# Substitutions in a minibinder against a cupin domain

Target, a cupin type-2 domain-containing protein: MQITRSSINTVKGPADWFTGDVYIDAVAAAPPPSRVSANLVHFMPGARTHWHRHPLSQTVFVTEGVGLCQRRGGPVEVIRPGDRVLFEADEEHWHGAAPNRLMVHLAINEADADHDVVHWLTPVTDEEYAAAPATD

Starting binder, 72 residues: QKRPGIVEETLVGIKARIKRRGLSPEELEKLMEAAAEKVVEKFYEDRGDYSDEDRRDLRRHVLYIFRRLVGR

In silico complex, binder last:
Amino acid sequence: MQITRSSINTVKGPADWFTGDVYIDAVAAAPPPSRVSANLVHFMPGARTHWHRHPLSQTVFVTEGVGLCQRRGGPVEVIRPGDRVLFEADEEHWHGAAPNRLMVHLAINEADADHDVVHWLTPVTDEEYAAAPATD
Amino acid sequence: QKRPGIVEETLVGIKARIKRRGLSPEELEKLMEAAAEKVVEKFYEDRGDYSDEDRRDLRRHVLYIFRRLVGR
Repeated sequence: MQITRSSINTVKGPADWFTGDVYIDAVAAAPPPSRVSANLVHFMPGARTHWHRHPLSQTVFVTEGVGLCQRRGGPVEVIRPGDRVLFEADEEHWHGAAPNRLMVHLAINEADADHDVVHWLTPVTDEEYAAAPATD
Repeated sequence: QKRPGIVEETLVGIKARIKRRGLSPEELEKLMEAAAEKVVEKFYEDRGDYSDEDRRDLRRHVLYIFRRLVGR
């Protein structure tokens, strides 16, 4: 049993991977042979990931605010606290906050046998982002 | 290179003021609270699609971020 007491290890999400202000708290980094990691990700209004994919899956669990997500070729979907999203292996996608609301979610990732977790692609354009449905 | 967002710009300003003058814990908290209010005002300056609750939630969360990053 390992207890990590509350410690502040928040970092700003880099501009190579995010549009807008995003802040990341490390939650879990499982020791070998496990390859699971988890982060709590804070998106300011309008902030979002770039398009990306995972060699395995990613699970996103929304804890606060109002979020948006989209798989390549699908519609923009609204996600709310308590919602869980499974992004499947190699599924290109993005997620972020609504234009007028912050969003916070837990992200659970799994590295493959080569230690690859994510492949970052292009930014989500304002036009792609503006296709979001109303967040009422 | 991308322009820093309003939260990041405001954080840099807070840290610079701490270095320039030094602040008591109470003075620092008041500075962060005022800074968080201005950040929220900036996010919503051209919008009418938010509630008072949405505004208060964003303010609390911005202040949470400031407290975590200024204390480093």

The site spans target strands bearing Tyr23, Asp25 and His42, along with neighbouring loops. The binder's first helix begins against target Asp21, its second reaches target Pro45 and Asn100, and its third runs from target Arg101 across the strands to Thr10.

All structures and binding outcomes here are computed, and none has been checked by experiment. Each variant alters the current lead, initially the starting binder, and its substitutions carry forward only if it improves on that lead.

## Loop contacts and the central strands

What does D49S do in the loop before the binder's third helix?

Prediction: The substitution is predicted to be neutral. Binder Asp49 rests against target Asn100 and hydrogen-bonds to it through the backbone, whereas serine only grazes it. That contact appears dispensable.

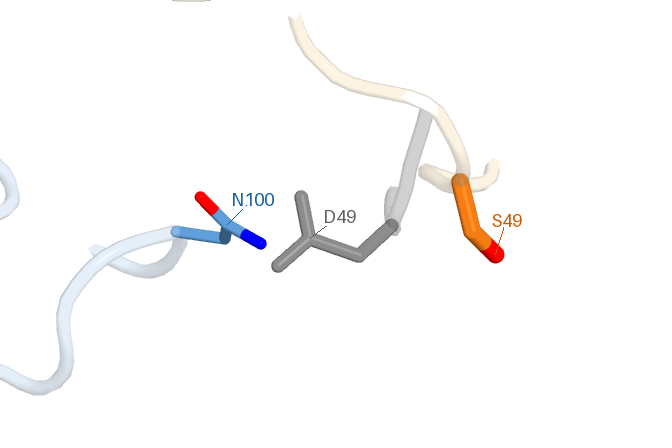
D49S beside target Asn100, with the old side chain gray, the new one orange and target residues blue. In every panel, a dashed line is a polar contact in that particular model; the text follows the consensus of the predictions, so the two can differ.

How does G5H/H61N compare with the starting binder?

Prediction: This pair is predicted to be beneficial and becomes the current lead. Binder Gly5 offers target Asp21 only a backbone hydrogen bond, while histidine bonds through its side chain and also lies against target Gly20. In the third helix, Asn61 keeps the hydrogen bond to target His42 and adds one to target Glu64. The compact amide may suit this polar patch, but neither substitution is tested alone.

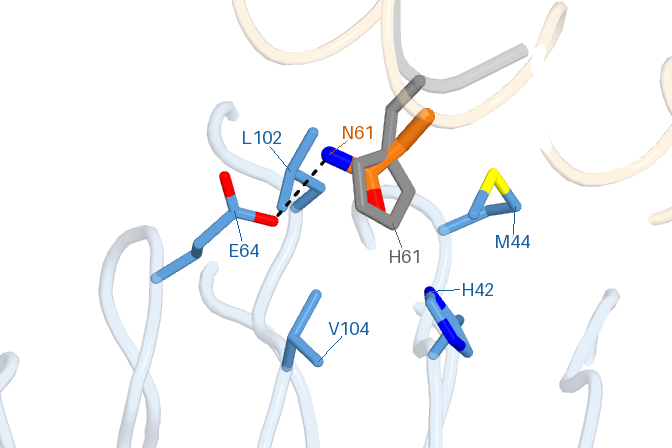
H61N among target His42, Met44, Glu64, Leu102 and Val104.

What follows from Y64T/R68Y, farther along the third helix?

Prediction: A strongly deleterious effect is predicted. Binder Tyr64 hydrogen-bonds to target Asp25 and leans on target His42, and threonine, probably too short, holds neither. Binder Tyr68 hydrogen-bonds to target Ser7 but lacks arginine's bond to target Thr10. Either substitution could be responsible.

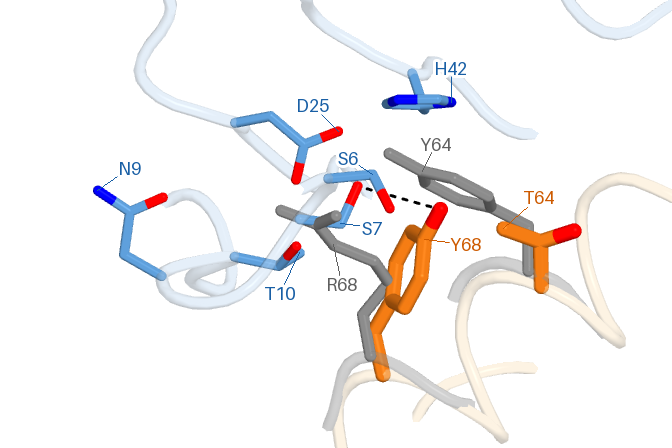
Y64T/R68Y with target Ser7, Thr10, Asp25 and His42.

How does I6N/R60Y/Y64F fare?

Prediction: It is predicted to be strongly deleterious. Binder Phe64 still meets target His42 but has no hydroxyl for target Asp25. Binder Tyr60 gives up arginine's salt bridge to target Glu64, and binder residues 4 to 6 lose their hydrogen bonds to target Asp21. Both this variant and the previous one remove binder Tyr64, which suggests, without proving, that its hydroxyl matters.

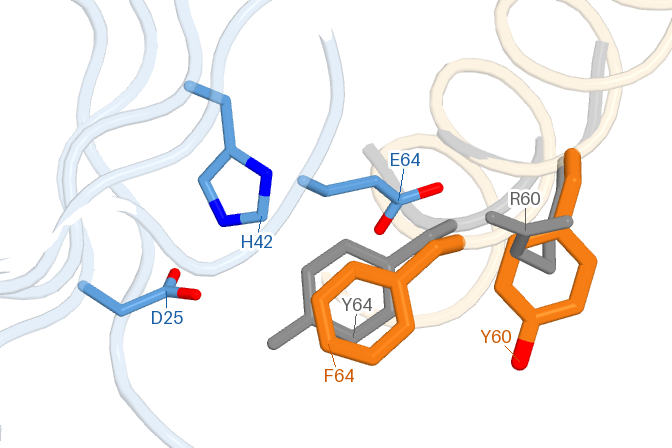
R60Y/Y64F with target Asp25, His42 and Glu64.

## Around target Asp21, Arg101 and Thr10

What is the effect of P4H/R47M/D57F?

Prediction: The combination is predicted to be neutral. Binder His4 gains contact with target Thr19 and Gly20, while neighbouring His5 loses its hold on target Gly20 and Asp21. Binder Met47 touches target Asn100 as arginine does, and binder Phe57 forfeits a salt bridge to target Arg101. Gains and losses may cancel.

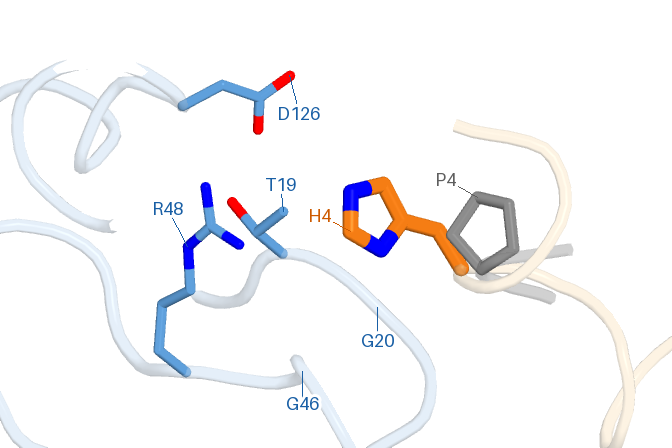
P4H near target Thr19, Gly20, Arg48 and Asp126.

What happens with D54A, early in the third helix?

Prediction: Alanine is predicted to be beneficial and joins the current lead. Binder Asp54 forms a salt bridge with target Arg101, whereas alanine simply sits against that residue. Exposed salt bridges can be worth little because water competes for both charges, but the contacts do not explain the gain.

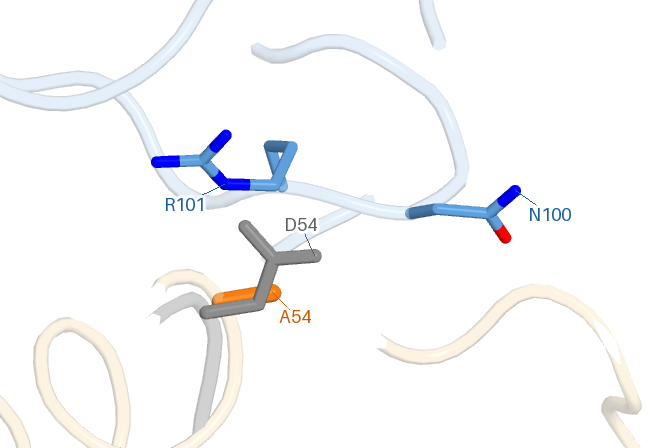
D54A beside target Asn100 and Arg101.

How does the lead respond to P4R/E8Q/E53A?

Prediction: The response is predicted to be neutral. Binder Arg4 adds contact with target Thr19 and Gly20 and a salt bridge to target Asp126, though it approaches the like charge of target Arg48. Binder Gln8 preserves glutamate's contacts, and Ala53 sheds only a faint touch on target Arg101. Elsewhere, binder Ile65 loses contact with target His42, possibly offsetting any gain.

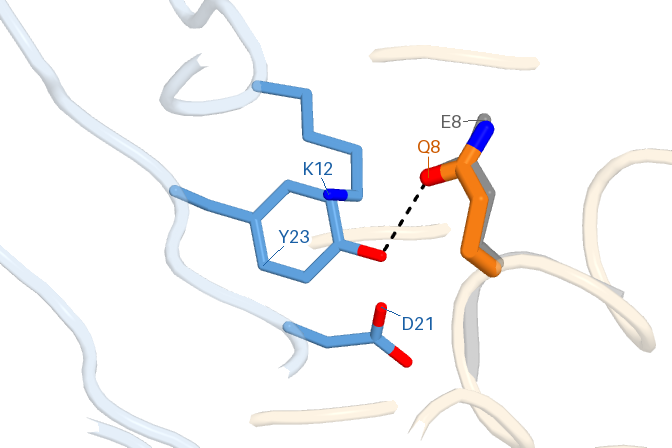
E8Q with target Lys12, Asp21 and Tyr23.

What does R72Q do at the binder's C-terminus?

Prediction: It is predicted to be neutral. Both side chains merely skim the target loop around Asn9 and Thr10, so little seems to be at stake.

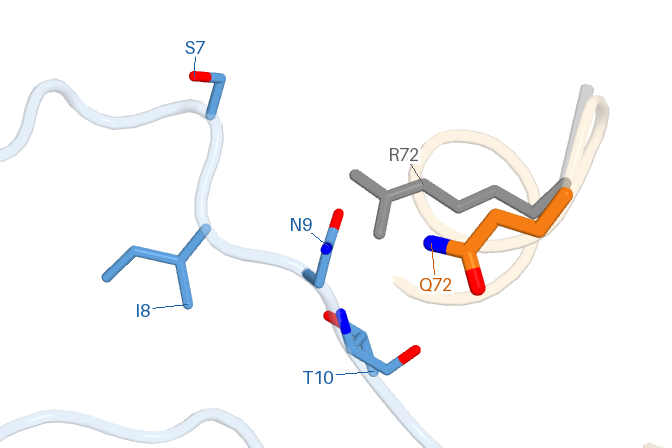
R72Q beside target Ser7, Ile8, Asn9 and Thr10.

What comes of D49A/D57A?

Prediction: A neutral result is predicted. Binder Asp49 has no lasting target contact in this lead. Binder Asp57 pairs with target Arg101, and losing that salt bridge to alanine apparently costs little.

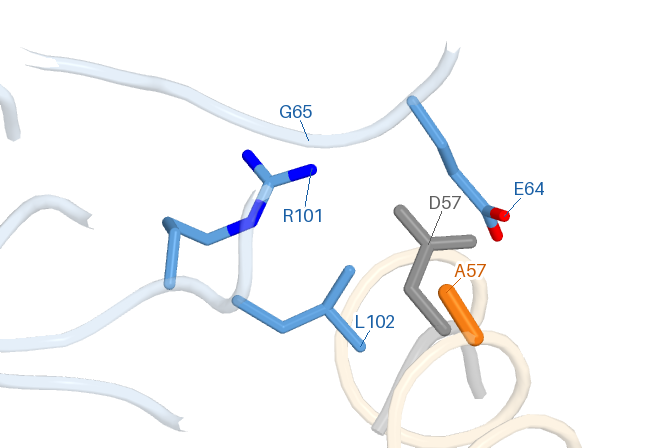
D57A with target Glu64, Gly65, Arg101 and Leu102.

How does I6S/V12L, in the first helix, affect the design?

Prediction: The pair is predicted to be deleterious. Binder residue 6 only brushes target Asp21 before and after, and binder residue 12 makes no stable contact. However, binder His5 loses target Gly20 and Asp21, and binder Val7 loses its backbone hydrogen bond to that aspartate. The harm may be indirect, through a shift at the start of the helix.

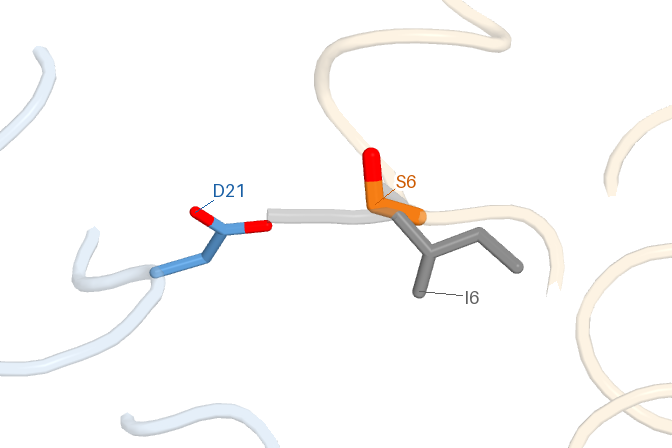
I6S beside target Asp21.

What does P4R/I6L/D57L produce?

Prediction: This variant is predicted to be beneficial and becomes the current lead. Binder Arg4 again reaches target Thr19, Gly20 and Asp126, while binder Leu6 gains a backbone hydrogen bond to target Asp21. Binder Leu57 trades the salt bridge with target Arg101 for glancing contacts, and binder Tyr50 picks up a hydrogen bond to target Asp136. Because P4R also appears in a neutral variant, it cannot simply take the credit.

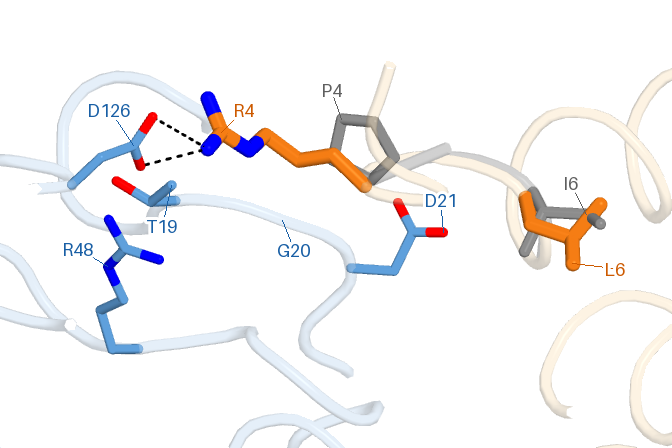
P4R/I6L with target Thr19, Gly20, Asp21, Arg48 and Asp126.

Where does H5F/L57E/R60Q leave the design?

Prediction: The set is predicted to be neutral. Binder Phe5 stays against target Gly20, but its ring cannot hydrogen-bond to target Asp21, and binder Gln60 loses the salt bridge to target Glu64. Binder Glu57 may compensate by pairing with target Arg101 and bonding to the backbone of target Gly65, despite the nearby negative charge of Glu64.

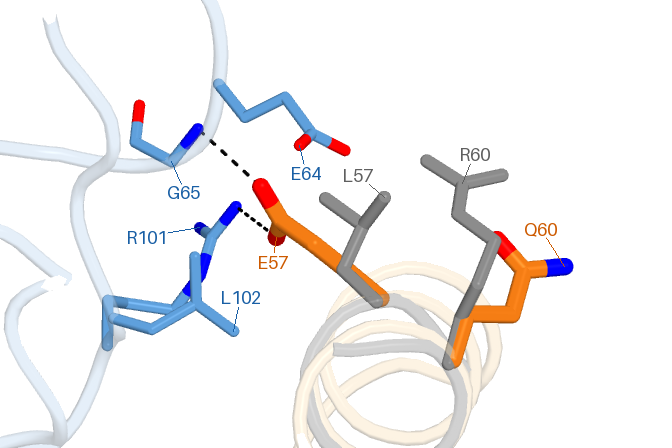
L57E/R60Q with target Glu64, Gly65, Arg101 and Leu102.

## Target residues 8 to 12 and Tyr23

What is expected of E41A/R72Q?

Prediction: Together they are predicted to be neutral. Binder position 41, in the second helix, has no persistent target partner with either side chain. Binder Gln72, like arginine, only skirts the target loop around Ile8.

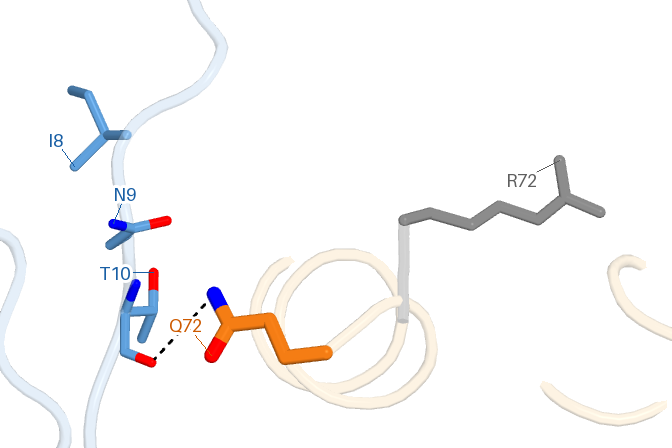
R72Q near target Ile8, Asn9 and Thr10, with the old binder overlaid on the new pose.

And what of R72Q alone on this lead?

Prediction: It too is predicted to be neutral. Here glutamine settles against target Asn9 and hydrogen-bonds to the backbone of target Thr10. Contacts at a chain end may be too fleeting to add much.

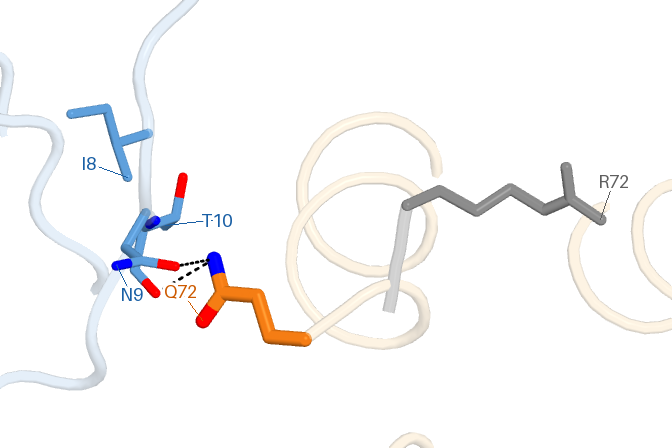
R72Q with target Ile8, Asn9 and Thr10, the old binder superimposed on the new pose.

How does E8H/A34E/A54D compare?

Prediction: The net effect is predicted to be neutral. Binder His8 keeps the backbone bonds to target Asp21 and Tyr23 but loses the side-chain bond to the latter, and binder Glu34 finds no partner. Binder Asp54 restores the salt bridge to target Arg101, while binder Tyr50 releases target Asp136. Alanine's earlier advantage at position 54 may therefore depend on context.

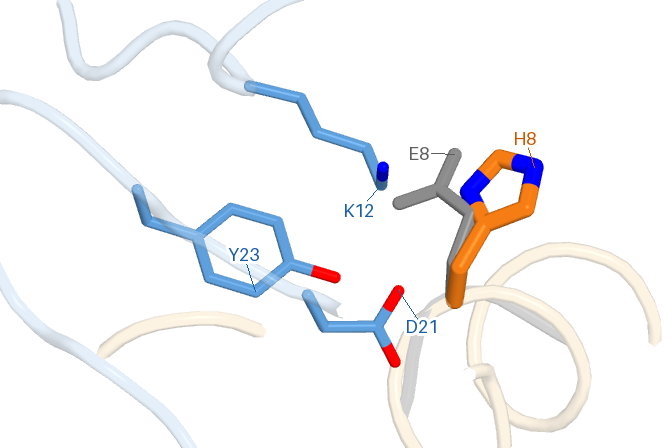
E8H with target Lys12, Asp21 and Tyr23.

What does E8Q do by itself?

Prediction: Glutamine is predicted to be neutral. Like glutamate, it lies against target Lys12 and hydrogen-bonds to target Tyr23, so a negative charge seems unnecessary here.

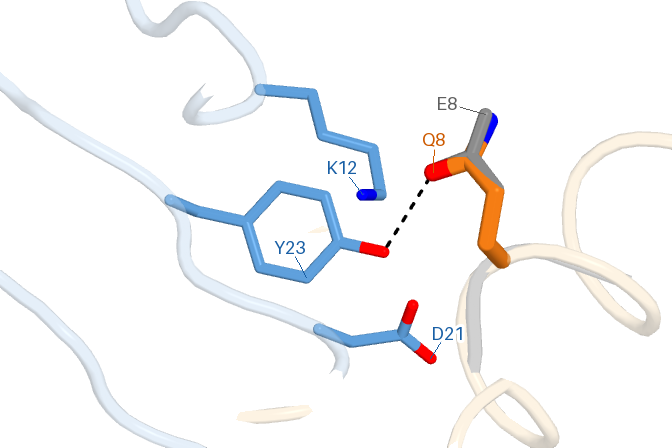
E8Q beside target Lys12, Asp21 and Tyr23.

What results from E8D/R47A/R72Q?

Prediction: These substitutions are predicted to be neutral. Binder Asp8 loses the side-chain bond to target Tyr23 and brings its charge near target Asp21, yet the backbone bonds persist and may be what counts. Binder positions 47 and 72 have only marginal contacts to lose.

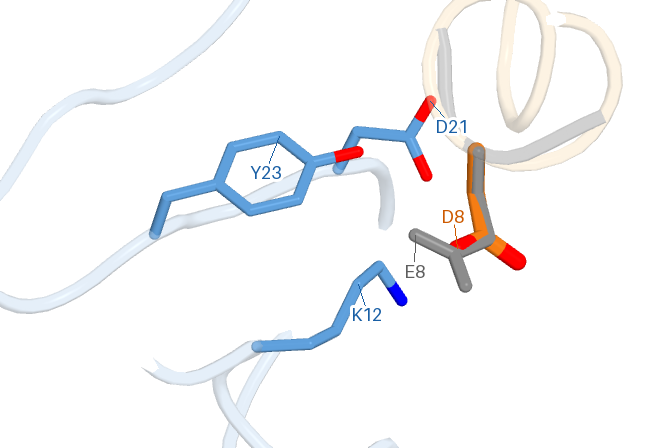
E8D with target Lys12, Asp21 and Tyr23.

How does L11I, in the first helix, fare?

Prediction: The exchange is predicted to be neutral. Isoleucine reaches target Tyr23, which leucine does not reliably touch, while binder Tyr50 loses its hydrogen bond to target Asp136. The changes may balance.

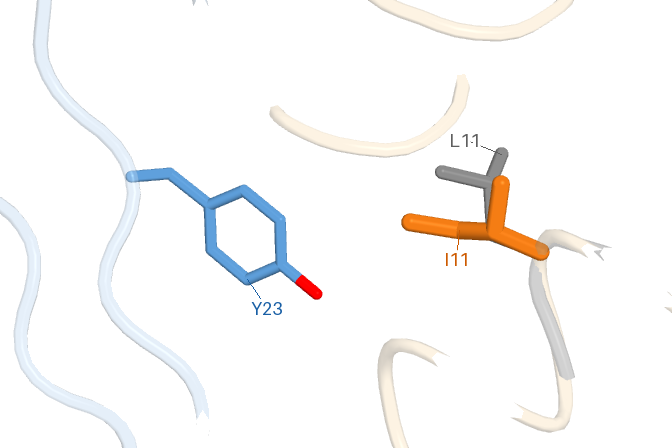
L11I beside target Tyr23.

## What the target wants

The best design carries P4R/G5H/I6L/D54A/D57L/H61N and is predicted to be far better than the starting binder, with a confidently modelled interface.

Its sequence: QKRRHLVEETLVGIKARIKRRGLSPEELEKLMEAAAEKVVEKFYEDRGDYSDEARRLLRRNVLYIFRRLVGR

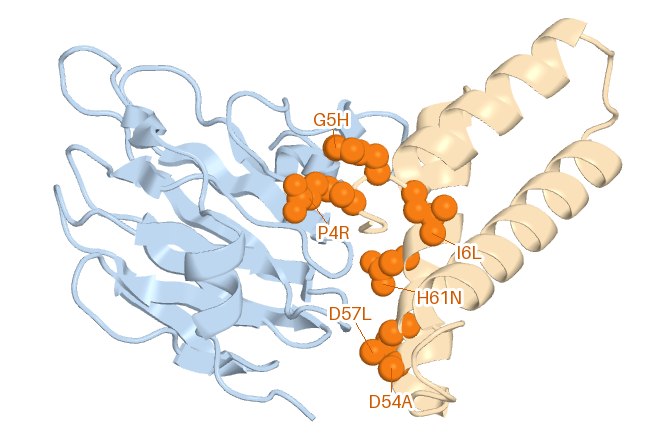
The whole final complex, with the target pale blue, the binder pale orange and side chains that differ from the start as orange spheres.

The predictions favor a binder whose residues 4 to 8 present their backbone to target Asp21. Arg4, His5 and Leu6 serve in the best design, although positions 4, 5 and especially 8 accept other side chains.

On the third helix, they favor Tyr64 for target Asp25 and His42, a compact polar Asn61 for target His42 and Glu64, and Arg68 for target Thr10, though none is tested singly. Binder Val7, Leu58, Ile65 and Leu69, never varied, supply hydrophobic cover for target Tyr23, Met44, Pro45 and Leu102. Binder positions 54 and 57 need no acid to face target Arg101, and positions 47, 49 and 72 appear permissive.

The changes to avoid, on these predictions, are combinations that replace binder Tyr64 or loosen the backbone grip of the first helix on target Asp21.